Binder swaps against an archaeal RNA 2',3'-cyclic phosphodiesterase

An exposed phenylalanine, next to a lysine on one of the target's strands, offers a flat hydrophobic surface in a site rich in charged side chains. The target is RNA 2',3'-cyclic phosphodiesterase from Archaea, and its partner here is an 87-residue minibinder.

Target sequence: MRAFISLDLPAEIIKEIKKIQNALPKFVGKKTESENLHLTLKFLGEVSEEKIEQIRENLKKIKLSPRDDSSKDIQGGHENLQAGDTAVPSGEPQKFQVSIDSIGVFSKKVIRIVWLHLTNCDALQREIDEKLSDLFGKEQRFMGHLTIARVKNIKNSPRDDSSKDDTAVPSGEPKKEFLEKLKKIKIPKINFMVENFKLKSSTFKSEGPVYEDIEIYNLK

Starting binder: MEPLIERDGDNILVYSGDPKKALKAAIEALKEVKHVVVAGDDKKYEELKEIVKEAEEKGIKLSAADLEPYYEGEEMRVEVIIELEEE

Predicted complex (target, then binder):
């Protein structure tokens, strides 16, 4: 089965994301359906039933401290960083706050994905990588993101929004215009608490991809 | 088998069931274009991660998207954007 590890979004957050998707500049491609909006923490690919059991057991061992990615201003003193040292309560995985704070693309020259940036996901992803390191390679360039559209083409169309102006001239640089319009989209301050992460399967049905929960890992 | 090379808009798409052949064809395509999309079978995901690391060691700049899975019809593919380092 195809498997991945993800965060789901609260329904009120999905509603805000749909407003952002409706504000996107014109493009040829597909906006992510609301039921498919999620953050992928790790894609596992095709895995056997035996490997799924190993994954499930290892994910149960995840530890996540409050203020997770606190690598900023804390010095990494050697003698104070023993895991399981008298820091007794830190053994339980903790809930954490995520913000959606920006919109972007991975390459301005090759526009394939429009994403929303998600803060504070690195610590959980790092723990997932560590607990699965015997089974999978680590993600080298993880950035917490939510894919909201997949772009196939950006064409200069006479019927796009810029053509409604009587004085409008078709753009000779449709990618540049797309990116300029994208930068003007106001991203409201969107925050939510991450209370769990999930192991999911992906299958393709007649109506498109279907994602199903294999296991839910609650945070404390 | 020879990699499939397709023009997808302003980009060159390279697909192969063999990730090493896909990367080699992408490096050749980078001699003519600055940006190449490399796609492979999702069953080769771990091999693609290793190939992407090798490309970085050769100085090829990769986009912030690591290996992104997507459905092409009923088939799942994994893609990465490869571009020459400019600055």
């Amino acid at each position: 089965m195809r498997a991945f590890i993800s965060l789901d979004l609260p329904a009120e957050i999905i509603k805000e994301i749909k407003k952002i998707q409706n504000a996107l500049p014109k493009f040829v491609g597909k906006k992510t359906e609301s039921e498919n909006l999620h953050l992928t923490l790790k894609f596992l690919g095709e895995v056997s039933e035996e490997k799924i059991e190993q994954i499930r057991e290892n994910l149960k061992k995840i530890k996540l401290s409050p203020r997770d990615d606190s690598s900023k201003d804390i010095q990494g003193g050697h003698e104070n960083l023993q895991a399981g040292d008298t820091a007794v309560p830190s053994g339980e995985p903790q809930k954490f706050q995520v913000s959606i704070d920006s919109i972007g693309v991975f390459s301005k020259k090759v526009i394939r994905i429009v994403w929303l940036h998600l803060t504070n996901c690195d610590a959980l992803q790092r723990e997932i990588d560590e607990k699965l390191s015997d089974l999978f390679g680590k993600e080298q360039r993880f950035m917490g993101h939510l894919t909201i559209a997949r772009v196939k083409n950006i064409k200069n169309s006479p019927r796009d929004d810029s053509s409604k102006d009587d004085t409008a001239v078709p753009s000779g640089e449709p990618k540049k215009e797309f990116l300029e319009k994208l930068k003007k989209i106001k991203i409201p301050k969107i925050n939510f608490m991450v209370e769990n992460f999930k192991l999911k399967s992906s299958t393709f049905k007649s109506e498109g991809p279907v994602y199903e929960d294999i296991e839910i890992y609650n945070l404390k | 088998m020879e990699p499939l090379i397709e023009r997808d808009g302003d980009n060159i798409l390279v697909y192969s069931g063999d990730p090493k052949k896909a990367l080699k064809a992408a490096i050749e395509a980078l001699k003519e274009v600055k940006h190449v999309v490399v796609a492979g079978d999702d069953k080769k995901y771990e091999e693609l991660k290793e190939i992407v690391k090798e490309a970085e060691e050769k100085g090829i700049k990769l986009s912030a998207a690591d290996l992104e899975p997507y459905y092409e019809g009923e088939e799942m593919r994994v893609e990465v954007i490869i571009e020459l380092e400019e600055e």

All structures and changes in binding described here are computer predictions, not laboratory observations. Each design is made from the best one so far, called the reference, and compared with it.

1. Problem: How does the starting binder fare with V52→I in helix 2 and E79→L in strand 5? Solution: The design scores far below the reference. Binder V52 only grazes target R141, but binder E79 forms a salt bridge with target R112, which leucine cannot do. That loss is a plausible cause, although the swaps come together and the new complex cannot be modelled reliably.

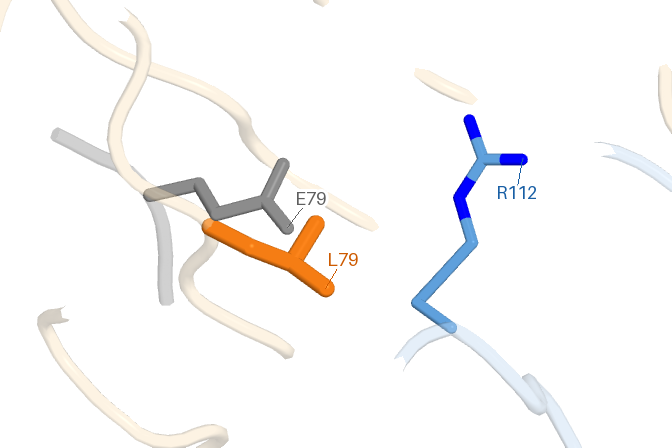
E79→L beside target R112, with the old side chain gray, the new one orange and the target blue. Each close-up shows one of several predicted models, with close polar atoms joined by dashes; a bond that most other predictions lack is treated as absent in the text.

2. Problem: What follows from Y45→F in helix 2 and A64→L in strand 4? Solution: This pair scores below the reference. Binder Y45 rests against target F43 and hydrogen-bonds to target E139, while binder A64 touches target F106. Phenylalanine lacks the hydroxyl and leucine needs more room, but with the binder's new placement uncertain, either explanation is tentative.

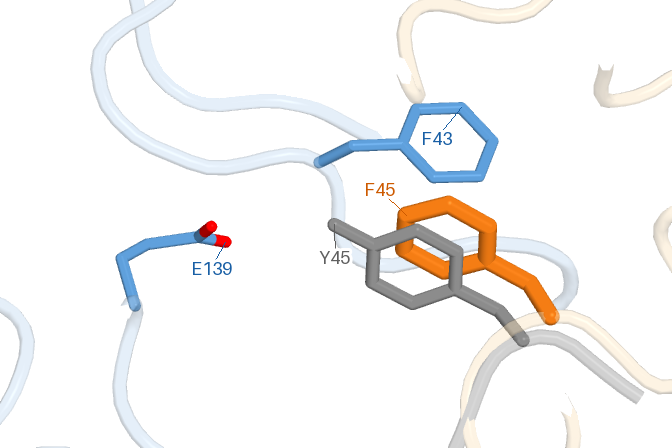
Y45→F with target F43 and E139.

3. Problem: What about L13→T in strand 2 and A55→L in helix 2? Solution: The design scores above the reference and replaces it, carrying both swaps forward. Neither position keeps a steady hold on the target before or after, so contacts do not explain the gain.

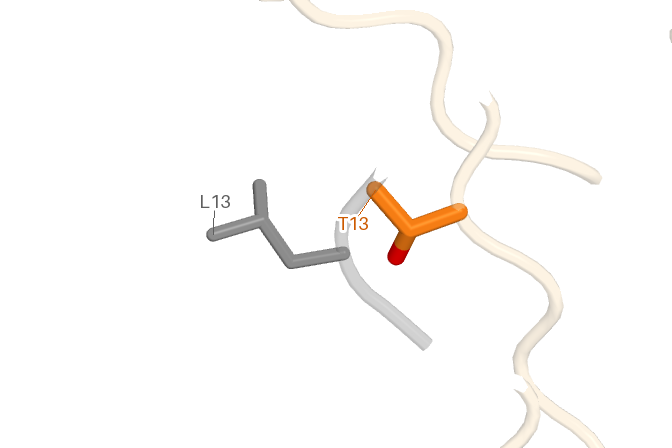
L13→T, with no target residue near enough to draw.

4. Problem: How does H35→R in strand 3 compare? Solution: It scores about level with the reference and is not kept. Histidine and arginine both lie against target K109 and V110, suggesting that either supplies enough surface for this loop. A salt bridge from binder E86 to target K109 disappears at little apparent cost.

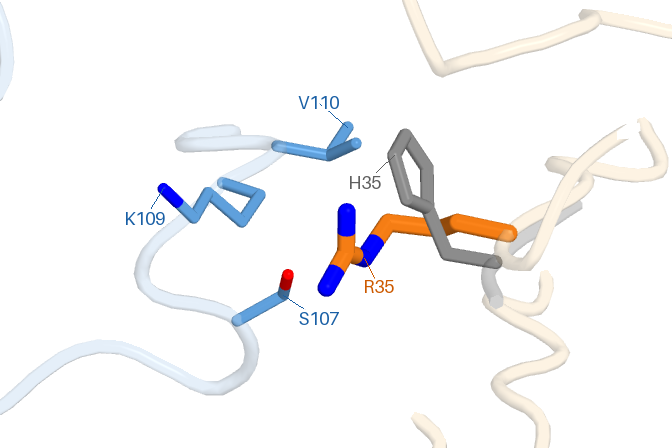
H35→R with target S107, K109 and V110.

5. Problem: What happens with D42→E and E56→W, both in helix 2? Solution: Together they score below the reference. Binder residue 42 keeps its salt bridge to target R2 and its packing against target F43. It adds a hydrogen bond to the backbone of target E46, whose like charge stays close. Tryptophan gives up the salt bridge from binder E56 to target R141 and finds no lasting partner, which may outweigh the new polar contacts here and elsewhere.

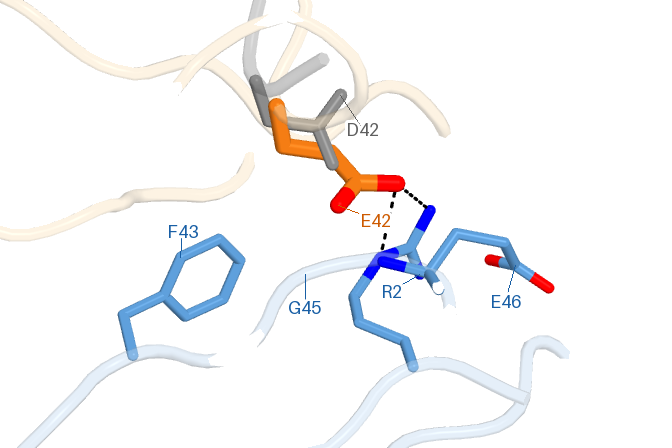
D42→E with target R2, F43, G45 and E46.

6. Problem: Where do the loop swaps L62→E and E86→D land? Solution: They score below the reference. Binder residue 86 pairs with target K109 either way. Binder L62 brushes target R141, whereas glutamate makes no consistent contact. Binder A65 and D66 also lose their packing against target R141 and F106, respectively, so strand 4 may sit less well.

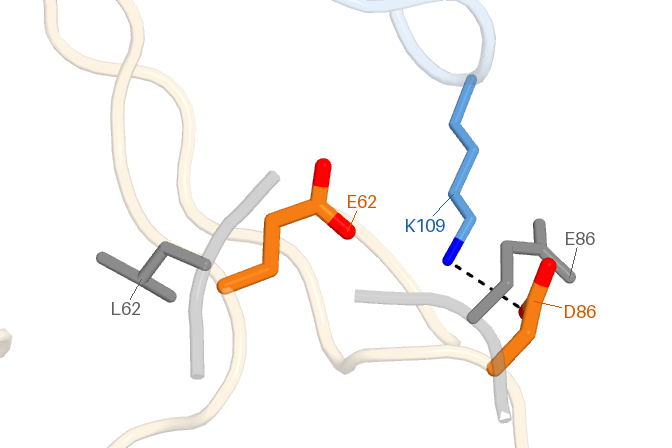
E86→D and L62→E with target K109, the old binder overlaid on the new pose.

7. Problem: What do E79→K and I81→L do in strand 5? Solution: The result scores far below the reference. Binder E79 pairs with target R112, and binder I81 lies against target V110 and R112. No dependable structure emerges after the swaps. Lysine would face a like charge, and design 1 also removes this acid, so E79 probably matters, though neither design isolates it.

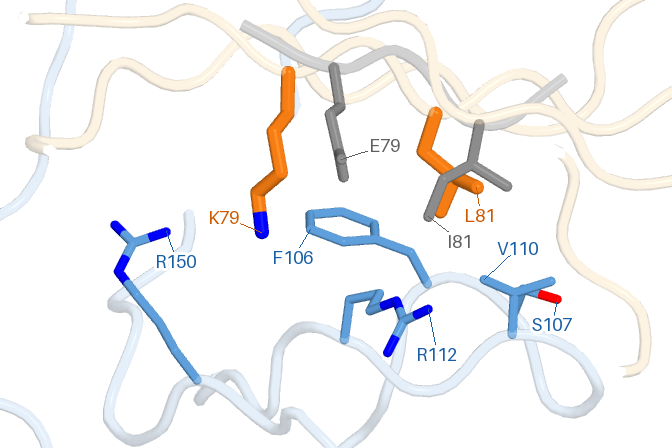
I81→L and E79→K with target F106, S107, V110, R112 and R150.

8. Problem: How do Y45→L and, in strand 4, E68→F fare? Solution: The design scores below the reference. Leucine touches target F43 and L44 but cannot hydrogen-bond to target E139. Phenylalanine still meets target I113, yet loses glutamate's hydrogen bonds to target H145 and T147 and its salt bridge to target R150. Purely hydrophobic side chains may suit these partly polar surroundings poorly.

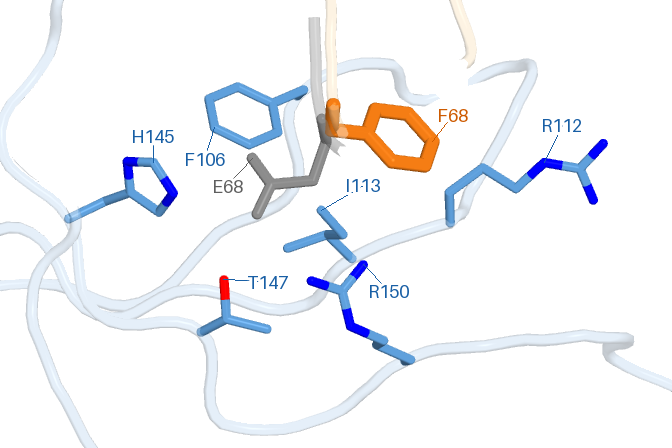
E68→F with target residues including I113, H145, T147 and R150.

9. Problem: What comes of S16→A in a loop and V80→L in strand 5? Solution: Scoring above the reference, this design takes its place with both swaps. Neither position engages the target steadily in either form. Binder V52 now touches target Q140, while binder E68 and E86 lose their salt bridges. An effect on the binder's own fold is possible, but the contacts leave the cause open.

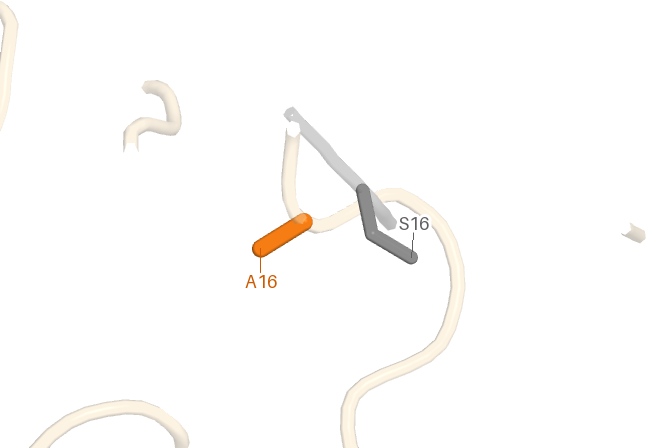
S16→A, with no target residue within drawing range.

10. Problem: What if Y45→K accompanies Y70→A in strand 4? Solution: The pair scores far below the reference. The swaps remove two rings, one against target F43 and one against target R150, along with the hydroxyl that bonds to target E139. Losing those broad surfaces is a likely cause, though the new arrangement is too uncertain to read.

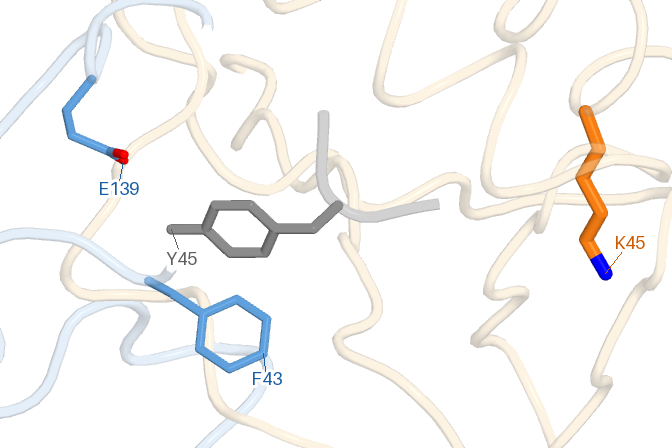
Y45→K with target F43 and E139, the variant overlaid on the earlier pose.

11. Problem: How does E68→P do alongside M76→L in strand 5? Solution: This design scores far below the reference. Leucine keeps methionine's contacts with target R2 and F43. Proline retains target I113 and adds target F106 and a backbone hydrogen bond to target R150. However, binder Y45 and E46 lose their links to target F136, G137 and E139. Proline often distorts strands, and may here disturb how helix 2 is seated.

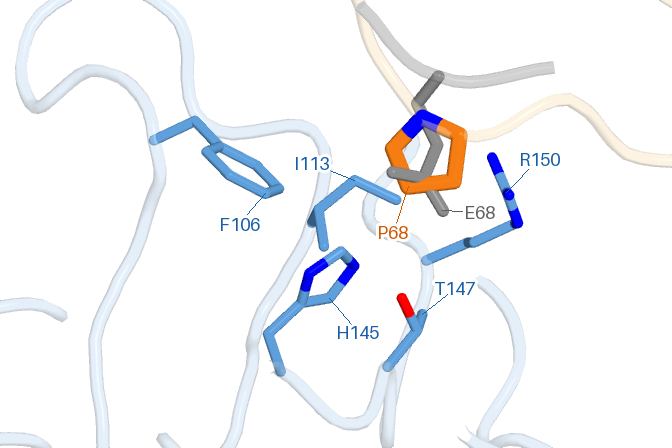
E68→P with target F106, I113, H145, T147 and R150.

12. Problem: What does D66→I do in strand 4? Solution: It scores about even with the reference, so aspartate stays. Both side chains lie against target F106, and binder E68 regains its salt bridge to target R150. A more hydrophobic neighbour for this aromatic ring brings no clear predicted benefit.

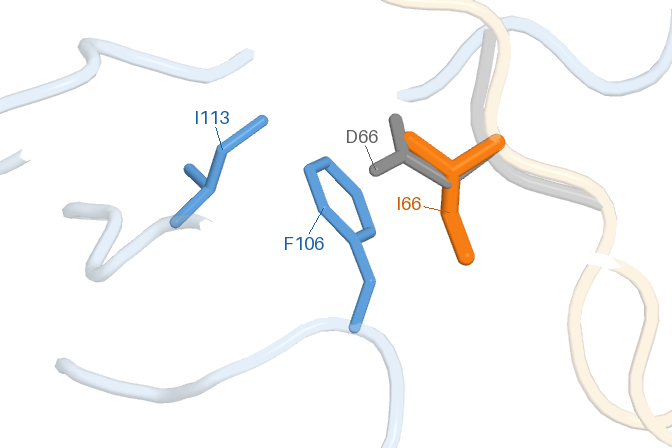
D66→I with target F106 and I113.

13. Problem: What is the effect of E46→Q in helix 2 with Y71→F in strand 4? Solution: These swaps score far below the reference. Binder E46 touches target F136 and hydrogen-bonds to the backbone of target G137, whereas glutamine only skims that area. Phenylalanine preserves the packing against target F204 and P209 but loses tyrosine's hydrogen bond to target S202. Either missing bond could contribute, despite the similar side-chain shapes.

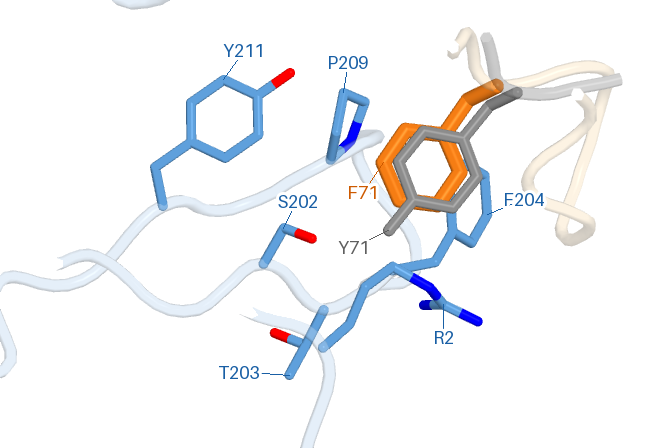
Y71→F with target residues including S202, F204 and P209.

14. Problem: What happens when E68→P is paired with the loop swap E74→D? Solution: The design scores far below the reference. Binder residue 74 still touches target F204, while proline trades target I113 for F106 and a backbone hydrogen bond to target R150. The binder shifts, and its E46 lets go of target F136 and G137. The resemblance to design 11 points toward proline, although it is not tested alone.

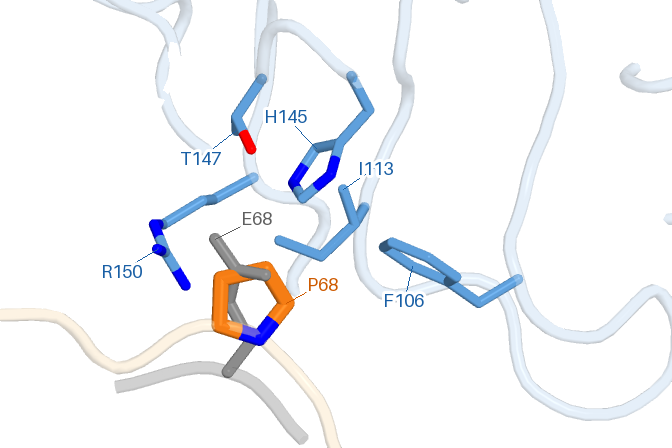
E68→P among target F106, I113, H145, T147 and R150.

15. Problem: How does the loop swap K34→G fare? Solution: It scores above the reference and is carried forward. Neither lysine nor glycine has a stable target contact, though binder E83 now touches target K109. Glycine permits backbone angles that other residues disfavor, so it may ease the loop.

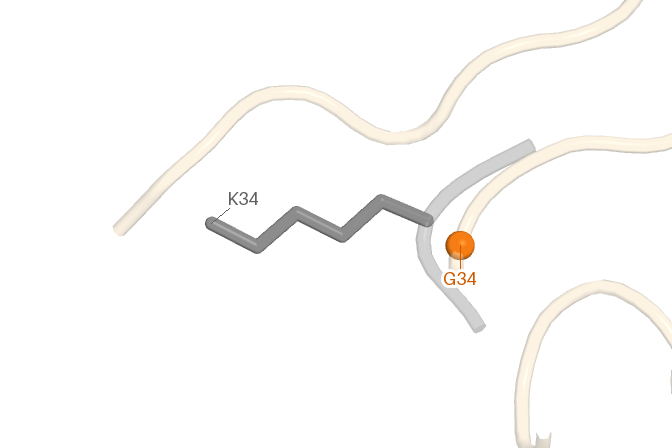
K34→G, with no target residue close enough to show.

16. Problem: What follows from L62→A in a loop? Solution: The design scores about the same as the reference, and leucine stays. The backbone hydrogen bond from binder L62 to target R141 disappears, as do hydrogen bonds from binder Y45 and K49 to target E139 and G137, respectively. New polar contacts with target K175 and R112 may compensate.

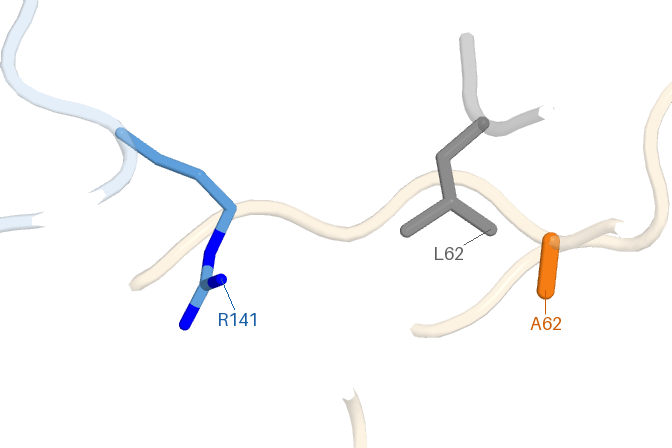
L62→A with target R141.

The best overall is design 15, which carries L13→T, S16→A, K34→G, A55→L and V80→L. It scores far above the start, and its interface is predicted with confidence.

Final binder: MEPLIERDGDNITVYAGDPKKALKAAIEALKEVGHVVVAGDDKKYEELKEIVKELEEKGIKLSAADLEPYYEGEEMRVELIIELEEE

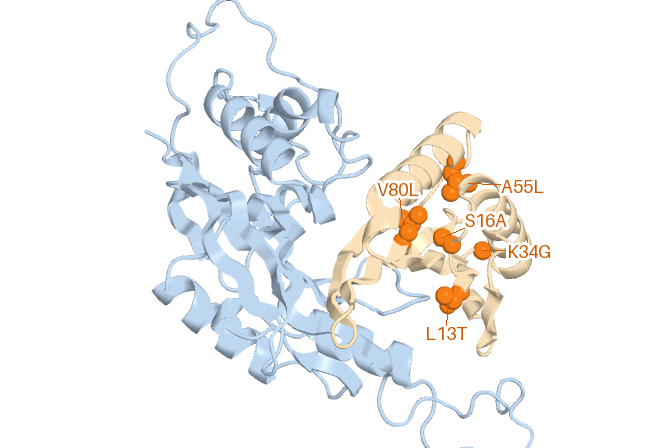
The whole final complex, with the target pale blue, the binder pale orange and side chains that differ from the start as orange spheres.

Against this target, the predictions favor acids facing its arginines: binder E79 with target R112, binder D42 with target R2, and binder E56 with target R141. They also favor glutamate at binder position 46, bonded to the backbone of target G137, and at position 68, near target I113 and H145.

Tyrosines supply broad packing, with binder Y45 against target F43, binder Y70 against target R150, and binder Y71 against target F204 and P209, its hydroxyl reaching target S202. Binder M76 and I81 add hydrophobic contact with target F43 and V110. Since these positions change only in paired swaps, their individual importance is inferred.

The predictions argue against removing or reversing the charge of binder E79, placing proline at position 68, or replacing the interface tyrosines. Binder positions 35, 62 and 66 each tolerate the swap tried there alone. What the predictions favor is keeping the charged and aromatic contacts while varying positions that make no steady contact with the target, where all the retained swaps lie.